The target was Vitelline membrane outer layer protein 1-like.

Target sequence: MHRFTSITFSLLVFIGLQVSVQTAGRRFERSIERPFVSLLTVPNGMKWGSWAQREFCPSGTYAAGFSLKVEELSVLSDNTALNAIRLHCISLFKGSGLDELESFVESNVGSWGQWTKIKWCPSGFLKAFQLRVESSQGIRDDTAVNNIRFNCTEGSLLLGDGTDKGEWGDWSSSCQGRGMCGIMTRIEEKLKFGDDTALNDARMFCCD

Starting minibinder sequence: QRPVNPRLNEIMQKAFAQYLKENEGDDAEAEKDAEFIRLFEQAKTDPKAQQRAFILLLQLREDARERQQ

A model of the two together, with the target as the first chain:
């Protein structure tokens, strides 16, 4: 018997889903403040909402990937919102097991939306970012950060799985130091009694 | 550049062996499994290959979890 993972997989998927949910609830290691050497900003972030707490990759680790939480607002108009960004941190130097060599941090996350697949630098770390923002036309509150993309230190471009609505703004500066190691987001609550939030801006931190 | 970390290679080797055992009979990612083996040989002396192998291993494990749901 070489691969009966389909049958045992179905039964183990039910049990494994329960276990994976508990272990995939990868403890939000409380973010510990960490020295950083540069701060990355973009000019086209929106100015309403509140900045959440900055969150750092554990010391000695750096962001090599990201994932997005994306909420569909209207099926008919293909309208979505980017609600959260998760930085996926890796260590190349320390740890006793694989789960100590990879972690993630995220800046304030509402309940709505689905996480996209992780986009990884094939080598190197994230070093710069750019936001795609819709509606520079006016005073309406229908504006949104619709997507994000990153450059990697080794040259790859990582496009997020948001939408193509709106326009890309200017790139942030590139990291000083080894790479991106922290995030903070500007968040607006959309519903009073729900955890529906919108991401309006982001800043990234870079570490030695 | 940074030197190769032999401890990371030990961790990757054990994790890949466990991944193969848990996914025995599943050939959905056979080409990427083979790519990991090639990268892991290079990872013994090349730190860029070490990181590429590590990222590929993380991807293989995550994709397998999604198939298992």
């Amino acid at each position: 018997m070489h691969r009966f993972t389909s049958i045992t997989f179905s039964l183990l998927v039910f049990i494994g889903l329960q276990v994976s949910v508990q272990t995939a609830g990868r403890r939000f290691e409380r973010s510990i403040e960490r020295p950083f050497v540069s701060l990355l900003t973009v000019p086209n972030g929106m100015k309403w909402g509140s900045w959440a707490q900055r969150e750092f990759c554990p010391s000695g680790t750096y962001a090599a990937g990201f994932s997005l939480k994306v909420e569909e607002l209207s099926v008919l108009s293909d309208n979505t919102a980017l609600n959260a960004i998760r930085l996926h941190c890796i260590s190349l130097f320390k740890g006793s097991g694989l789960d100590e060599l990879e972690s993630f941090v995220e800046s304030n996350v509402g309940s709505w939306g689905q996480w996209t697949k992780i986009k990884w630098c094939p080598s190197g770390f994230l070093k710069a970012f750019q936001l795609r923002v819709e509606s520079s036309q006016g005073i309406r509150d229908d504006t949104a950060v619709n997507n994000i993309r990153f450059n990697c230190t080794e040259g790859s471009l990582l496009l997020g799985d948001g939408t193509d609505k709106g326009e890309w703004g200017d790139w942030s500066s590139s990291c000083q130091g080894r790479g991106m190691c922290g995030i903070m987001t500007r968040i607006e609550e959309k519903l009073k009694f729900g955890d529906d939030t919108a991401l309006n801006d982001a800043r990234m931190f870079c570490c030695d | 550049q940074r030197p190769v970390n032999p401890r990371l290679n030990e961790i990757m080797q054990k994790a890949f062996a466990q991944y193969l055992k848990e996914n025995e009979g599943d050939d959905a990612e056979a080409e990427k499994d083979a790519e990991f083996i090639r990268l892991f040989e290079q990872a013994k002396t090349d730190p860029k290959a070490q990181q590429r192998a590590f990222i590929l291993l993380l991807q293989l494990r995550e994709d397998a979890r999604e198939r298992q749901q």

All structures and binding outcomes described here came from computational prediction, and none was measured.

Trial 1 introduced Glu24Ser and Glu66Arg into the starting design, the first parent, and predicted binding was essentially unchanged. Binder loop position 24 made no lasting contact with either side chain. In helix 3, Glu66 had formed a salt bridge with target Lys117, whereas arginine only grazed target Trp115, Thr116 and Lys117. Binder Asp63 also lost its bridge to that lysine, suggesting that these charge pairs contributed little. The parent was retained.

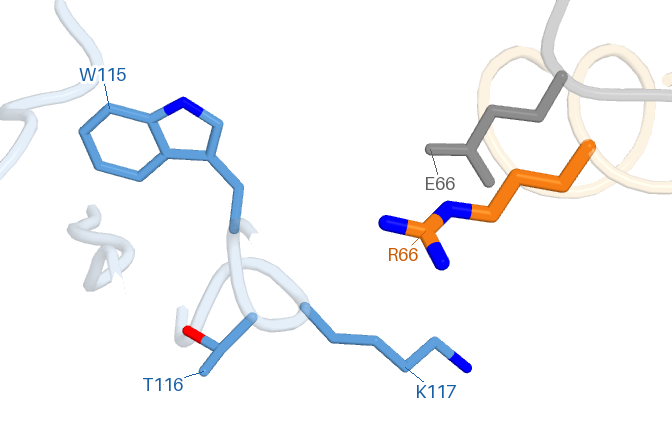
Glu66Arg, with the old side chain in gray, the new one in orange, and target Trp115, Thr116 and Lys117 in blue. Dashes in these pictures mark polar contacts in a single prediction; the text goes by what most predictions agree on, which may be fewer bonds.

Trial 2 combined Arg2Thr, Ala15Val, Glu24Leu and Gln69Val, and predicted affinity was far lower. Binder Arg2 had rested against target Leu92 and Phe93, but the shorter threonine reached only Phe93. Val15 met target Leu17, while positions 24 and 69 stayed off the interface. The binder shifted, and its Asn5 lost a hydrogen bond to the backbone of target Leu92. A looser hold on this target loop may have contributed, although no mutation was isolated. None was kept.

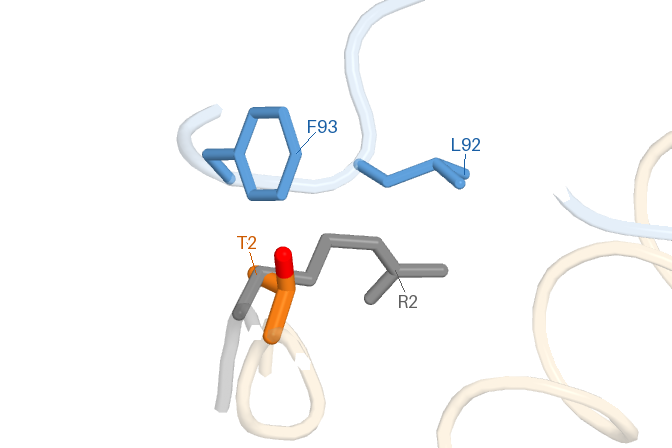
Arg2Thr beside target Leu92 and Phe93, with the parent superposed on the new pose.

In trial 3, Gln51Met improved predicted binding. The glutamine, in binder helix 3, had contacted target Ile90, Leu92, Ser123 and Gly124 and hydrogen-bonded to the Gly124 backbone. Methionine gave up that bond and the Ile90 contact but reached target Phe125, a suitable partner for a flexible nonpolar side chain. As the binder repositioned, its Arg52, Ile55 and Glu62 met target Ser123, Pro122 and Ile118, respectively, and its Lys48 lost a salt bridge to target Glu154. The added packing apparently outweighed the lost polar contacts, and this variant became the parent.

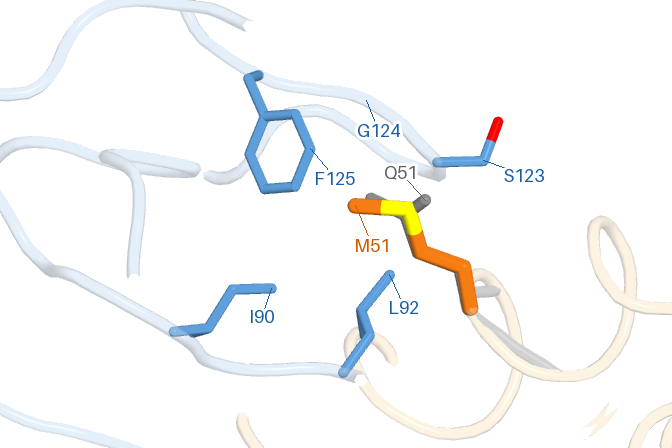
Gln51Met among target Ile90, Leu92, Ser123, Gly124 and Phe125, with the parent superposed on the new pose.

Trial 4 paired Arg2Pro with Ile37Glu and left predicted affinity about level. Proline lay against target Phe93, as arginine had in this parent, and position 37 in binder helix 2 engaged the target in neither form. The Phe93 contact therefore did not seem to require a positive charge. Neither mutation was adopted.

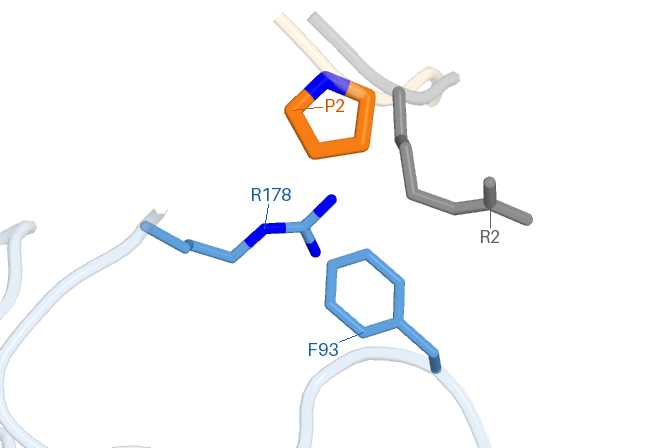
Arg2Pro with target Phe93 and Arg178.

With Ile11Ala, Lys14Glu, Ile55Arg and Arg65Glu in trial 5, predicted affinity decreased sharply. The variant could not be placed reliably on the target, so its contacts were unknown. In the parent, Ile11 of helix 1 lay against target Ser96, Gly97, Leu98 and Leu101, and Ile55 of helix 3 against target Trp120 and Pro122. Binder Lys14 and Arg65 had little or no contact. Shrinking one isoleucine and replacing the other with a charged residue plausibly disrupted hydrophobic packing, but the effects could not be separated. The parent stood.

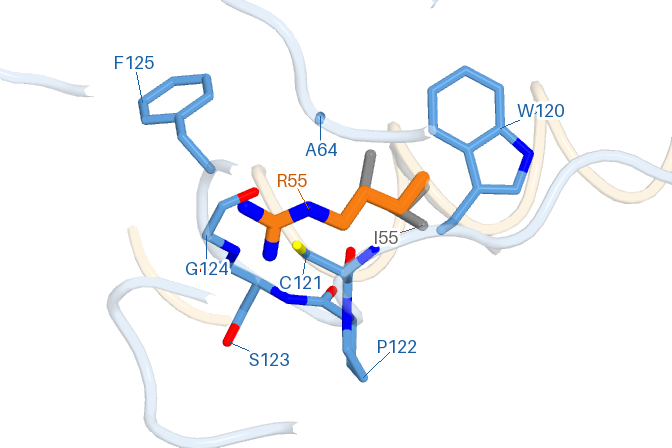
Ile55Arg superposed on the parent's pose, near target Trp120, Cys121, Pro122 and Ser123.

Trial 6 tested Gln18Arg, which made no appreciable difference to predicted binding. Neither side chain at this helix 1 position held a stable contact with the target, so the added charge had no evident partner. The mutation was not carried forward.

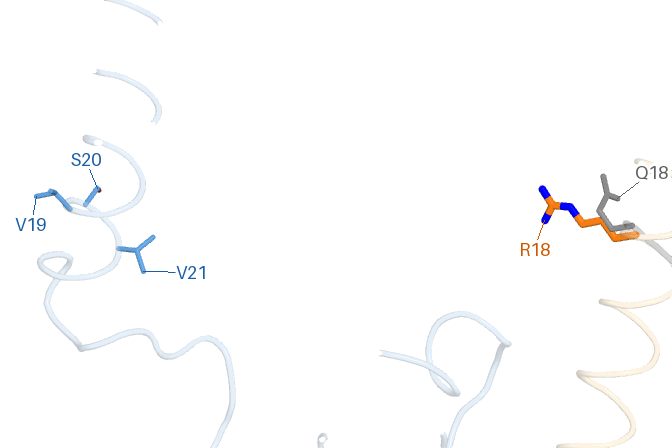
Gln18Arg with target Val19, Ser20 and Val21.

Trial 7 placed Glu62His and Arg65Glu in helix 3, and predicted affinity increased. Binder Glu62 had contacted target Ile118 and Trp120, with a hydrogen bond to the latter, but sat close to the negative charge of target Glu102. Histidine kept the Ile118 contact and instead lay against Glu102 and hydrogen-bonded to it. Position 65 lost only a glancing contact with target Thr23 and Ala24. Exchanging repulsion for a hydrogen bond was the likelier explanation, though neither mutation was tested alone. Both entered the parent.

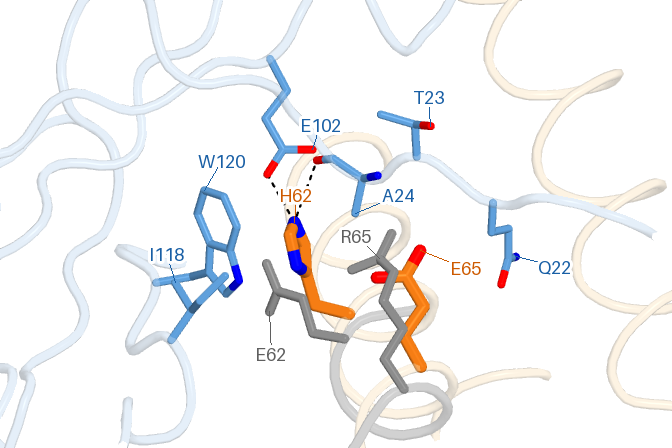
Glu62His and Arg65Glu with target Gln22, Thr23, Ala24, Glu102, Ile118 and Trp120.

In trial 8, Asp27Thr reduced predicted binding. This binder loop position had no persistent target contact before or after. The binder moved, with Arg7 gaining a hydrogen bond to the backbone of target Ser96 and Arg61 gaining salt bridges to target Asp99 and Glu102. These contacts did not explain the decrease, and the mutation was dropped.

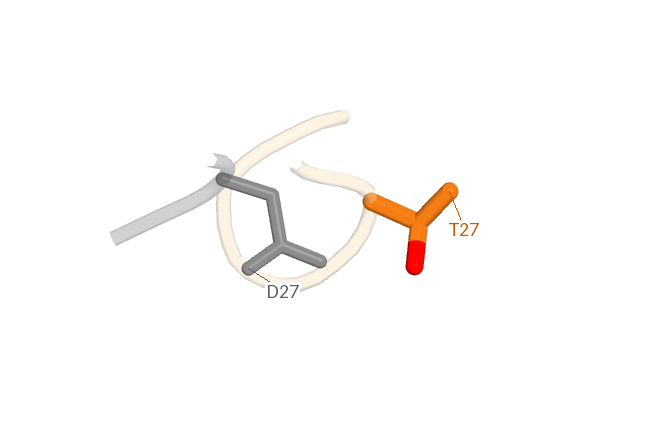
Asp27Thr, with the parent superposed on the new pose and no target residue near enough to draw.

Trial 9 brought together Ile37Glu, Lys48Asp, Met51Asn and Gln69Met, and predicted affinity was higher. Binder Lys48 had only brushed target Ser123, whereas aspartate hydrogen-bonded to it. Asn51 gave up methionine's contact with target Phe125 but stayed against Leu92 and formed hydrogen bonds to Ser123 and the Gly124 backbone. Positions 37 and 69 remained off the interface. Elsewhere, binder Asn5 gained a bond to the backbone of target Phe93, while Phe54 and Leu58 lost contact with target Leu92 and Leu98, respectively. Short polar side chains at 48 and 51 may together have suited the Ser123 loop, but their individual effects were unresolved. All four mutations passed into the new parent.

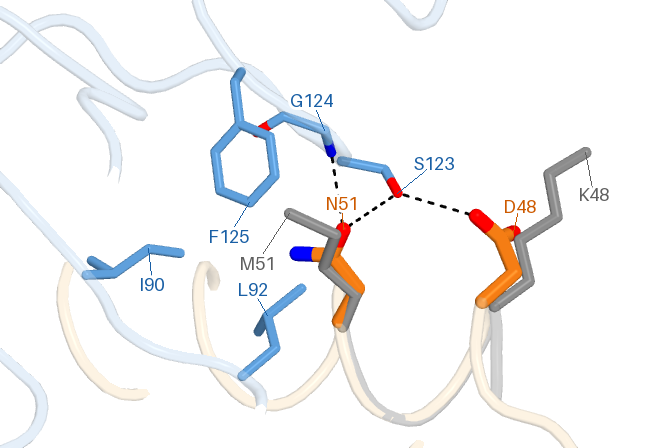
Met51Asn and Lys48Asp with target Ile90, Leu92, Ser123, Gly124 and Phe125.

Leu58Phe, the only mutation in trial 10, lowered predicted affinity greatly. The leucine in binder helix 3 had fitted against target Glu102 and Trp120, and no dependable arrangement of the complex emerged with phenylalanine. Since both side chains are hydrophobic, the larger, rigid ring probably did not fit the available space. Leucine was kept.

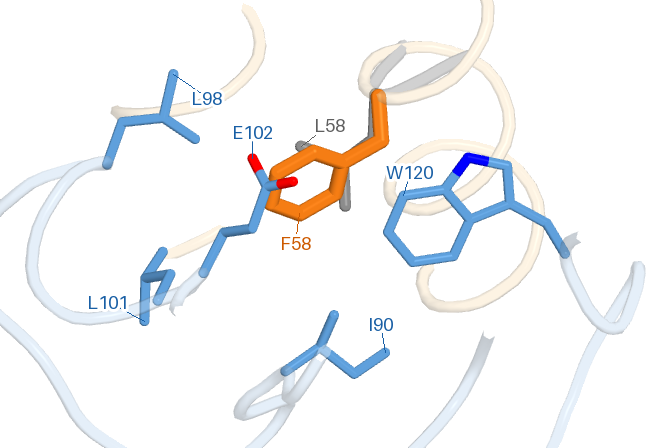
Leu58Phe superposed on the parent's pose, among target Ile90, Leu98, Leu101, Glu102 and Trp120.

Trial 11 made the mutations Asn51Ala and Arg61Trp, and predicted binding was strongly reduced. The variant's position on the target was uncertain. Alanine could not have supplied asparagine's side-chain hydrogen bonding at target Ser123 and Gly124, and tryptophan put a bulky ring where binder Arg61 had leaned on target Leu98. Either change or both could have been responsible, and the parent was retained.

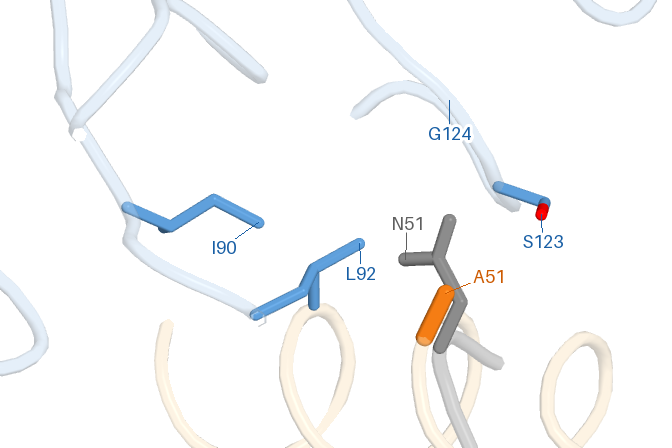
Asn51Ala superposed on the parent's pose, beside target Ile90, Leu92, Ser123 and Gly124.

For Ile55Asn in trial 12, predicted affinity was much lower. Binder Ile55 had covered target Trp120 and Pro122, and the variant yielded no trustworthy model of the complex. Asparagine is close to isoleucine in size but polar, so this single mutation suggested that the two target rings needed a nonpolar partner. Isoleucine stayed.

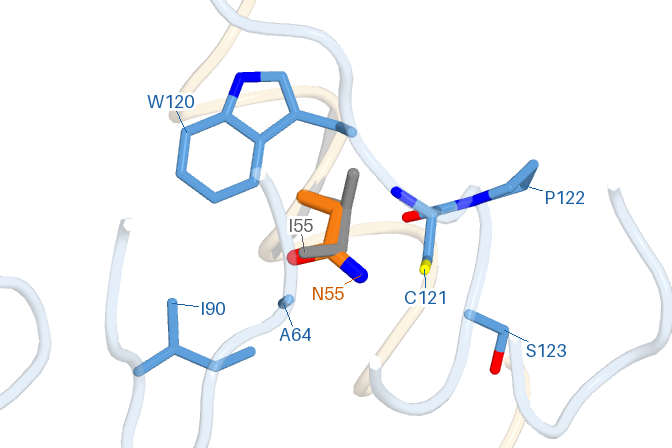
Ile55Asn superposed on the parent's pose, near target Ala64, Ile90, Trp120 and Pro122.

Trial 13 introduced Leu8Asn in helix 1, producing a large decrease in predicted affinity. Asparagine still touched target Leu92, as leucine had, but the binder shifted. Its Arg2 lost contact with target Leu92, and its Asn5 lost the hydrogen bonds to the backbone of target Leu92 and Phe93. The leucine-to-leucine contact may thus have held the binder's N-terminal loop in position. The mutation was discarded.

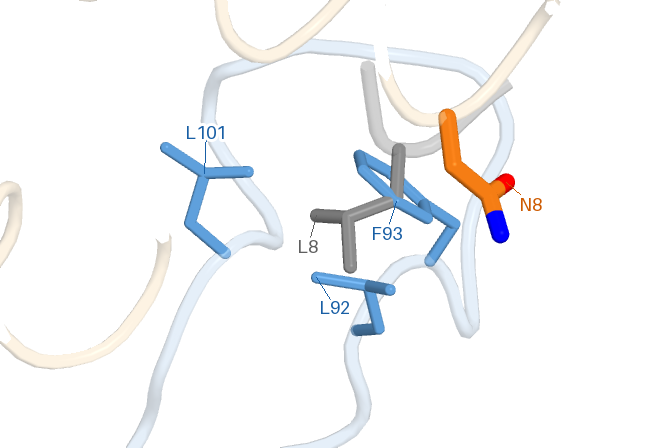
Leu8Asn with target Leu92, Phe93 and Leu101.

Trial 14 combined Arg2Met, Arg7Glu, Asn51Gly and Leu58Val, and predicted binding was greatly reduced. Met2 kept target Phe93 but not Leu92, and Glu7 lacked the hydrogen bond that Arg7 made to the backbone of target Ser96 in this parent. Gly51 lost the bonds to target Ser123 and Gly124 and merely skimmed Pro122, while Val58 still met target Glu102 and Trp120. The binder moved, and its Leu8 came away from target Leu92. With losses this dispersed, no single cause could be assigned. The parent remained.

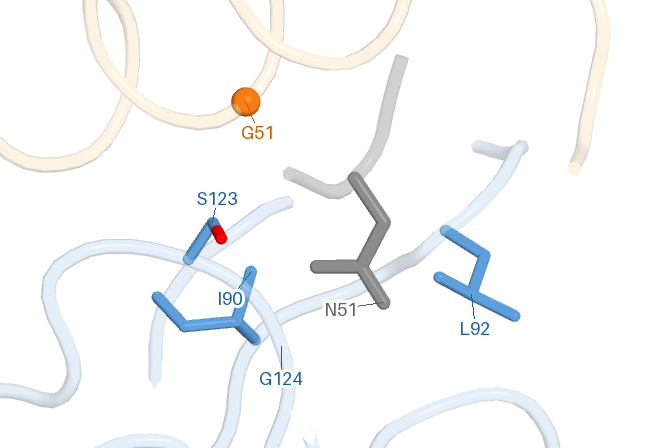
Asn51Gly with target Ile90, Leu92, Ser123 and Gly124.

In trial 15, Arg2Tyr, Asn5Ser, Ile55Arg and Arg61Ala together decreased predicted affinity steeply. The new contacts could not be modelled with confidence. In the parent, Arg2 and Asn5 had engaged target Leu92 and Phe93, Ile55 had met target Trp120 and Pro122, and Arg61 had touched target Leu98. The result agreed with a need for a nonpolar residue at 55, although the other mutations may also have contributed. None was retained.

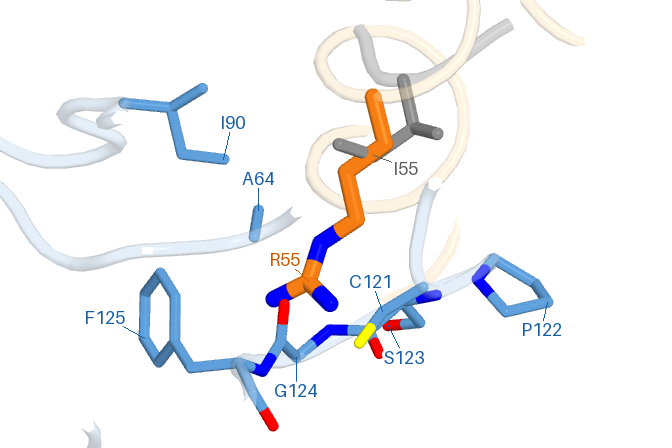
Ile55Arg superposed on the parent's pose, near target Ile90, Cys121, Pro122 and Phe125.

Trial 16 tested Phe54Leu in helix 3, and predicted affinity was about the same. Phenylalanine had contacted target Ile90, Leu98 and Leu101, and leucine kept Ile90 and Leu101. Binder Leu57 and Leu58 also reached target Leu101, perhaps compensating for the smaller side chain. Binder Asn5 traded its bond to target Leu92 for contact with Lys94, and binder Ile11 lost target Ser96 and Gly97. An aromatic ring appeared dispensable here, but the parent was not replaced.

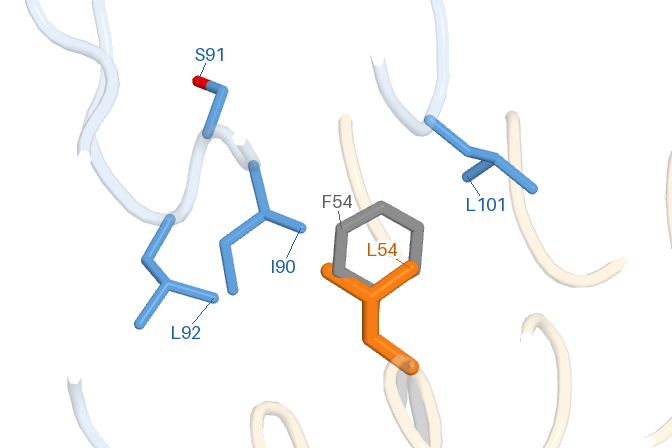
Phe54Leu among target Ile90, Ser91, Leu92 and Leu101, with the parent superposed on the new pose.

With Arg2Tyr and Arg52Trp in trial 17, predicted binding was severely reduced. Binder Arg2 had lain against target Leu92 and Phe93, and Arg52 in helix 3 against target Ser123. No reliable placement was found for the variant. A broad aromatic ring may have been harder to accommodate than flexible arginine at either site, and neither mutation was kept.

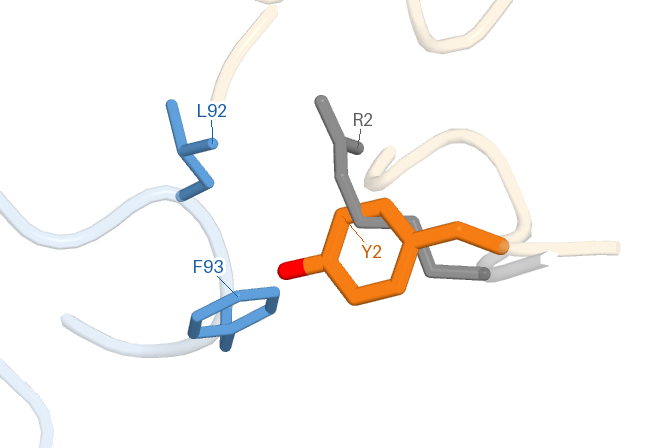
Arg2Tyr superposed on the parent's pose, beside target Leu92 and Phe93.

The best design overall came from trial 9. It differed from the start by Ile37Glu, Lys48Asp, Gln51Asn, Glu62His, Arg65Glu and Gln69Met, and had far higher predicted affinity and a confidently modelled interface.

Final sequence: QRPVNPRLNEIMQKAFAQYLKENEGDDAEAEKDAEFERLFEQAKTDPDAQNRAFILLLQLRHDAEERQM

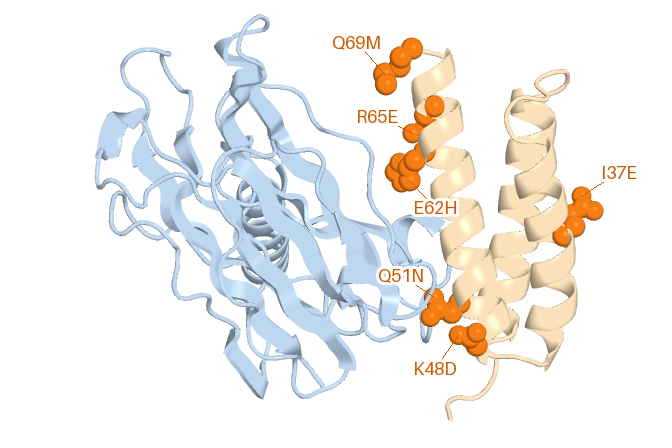
The final complex, with the target in pale blue, the binder in pale orange, and side chains that differ from the start as orange spheres.

The predictions favored a hydrophobic binder face built from helices 1 and 3. Leu8 met target Leu92, Ile11 and Phe54 met target Leu98 and Leu101, and Ile55 and Leu58 met target Trp120. Single mutations gave the clearest guidance, supporting nonpolar side chains at 8 and 55, leucine over phenylalanine at 58, and either of those two at 54.

Around this face, the predictions favored polar groups matched to their neighbors: binder Asn5 at the backbone of target Leu92 and Phe93, Asp48 and Asn51 at the target's Ser123 loop, and His62 in place of an acid beside target Glu102. These preferences rested on modelled contacts and combined mutations, and methionine was also preferred to glutamine at 51. Salt bridges to target Lys117 appeared dispensable. The changes to avoid were polar residues at 8 or 55, extra bulk at 58 and, for unexplained reasons, threonine at 27. Less certainly, the predictions also disfavored alanine or glycine at 51, alanine at 11, and large aromatic replacements for the arginines at 2, 52 and 61.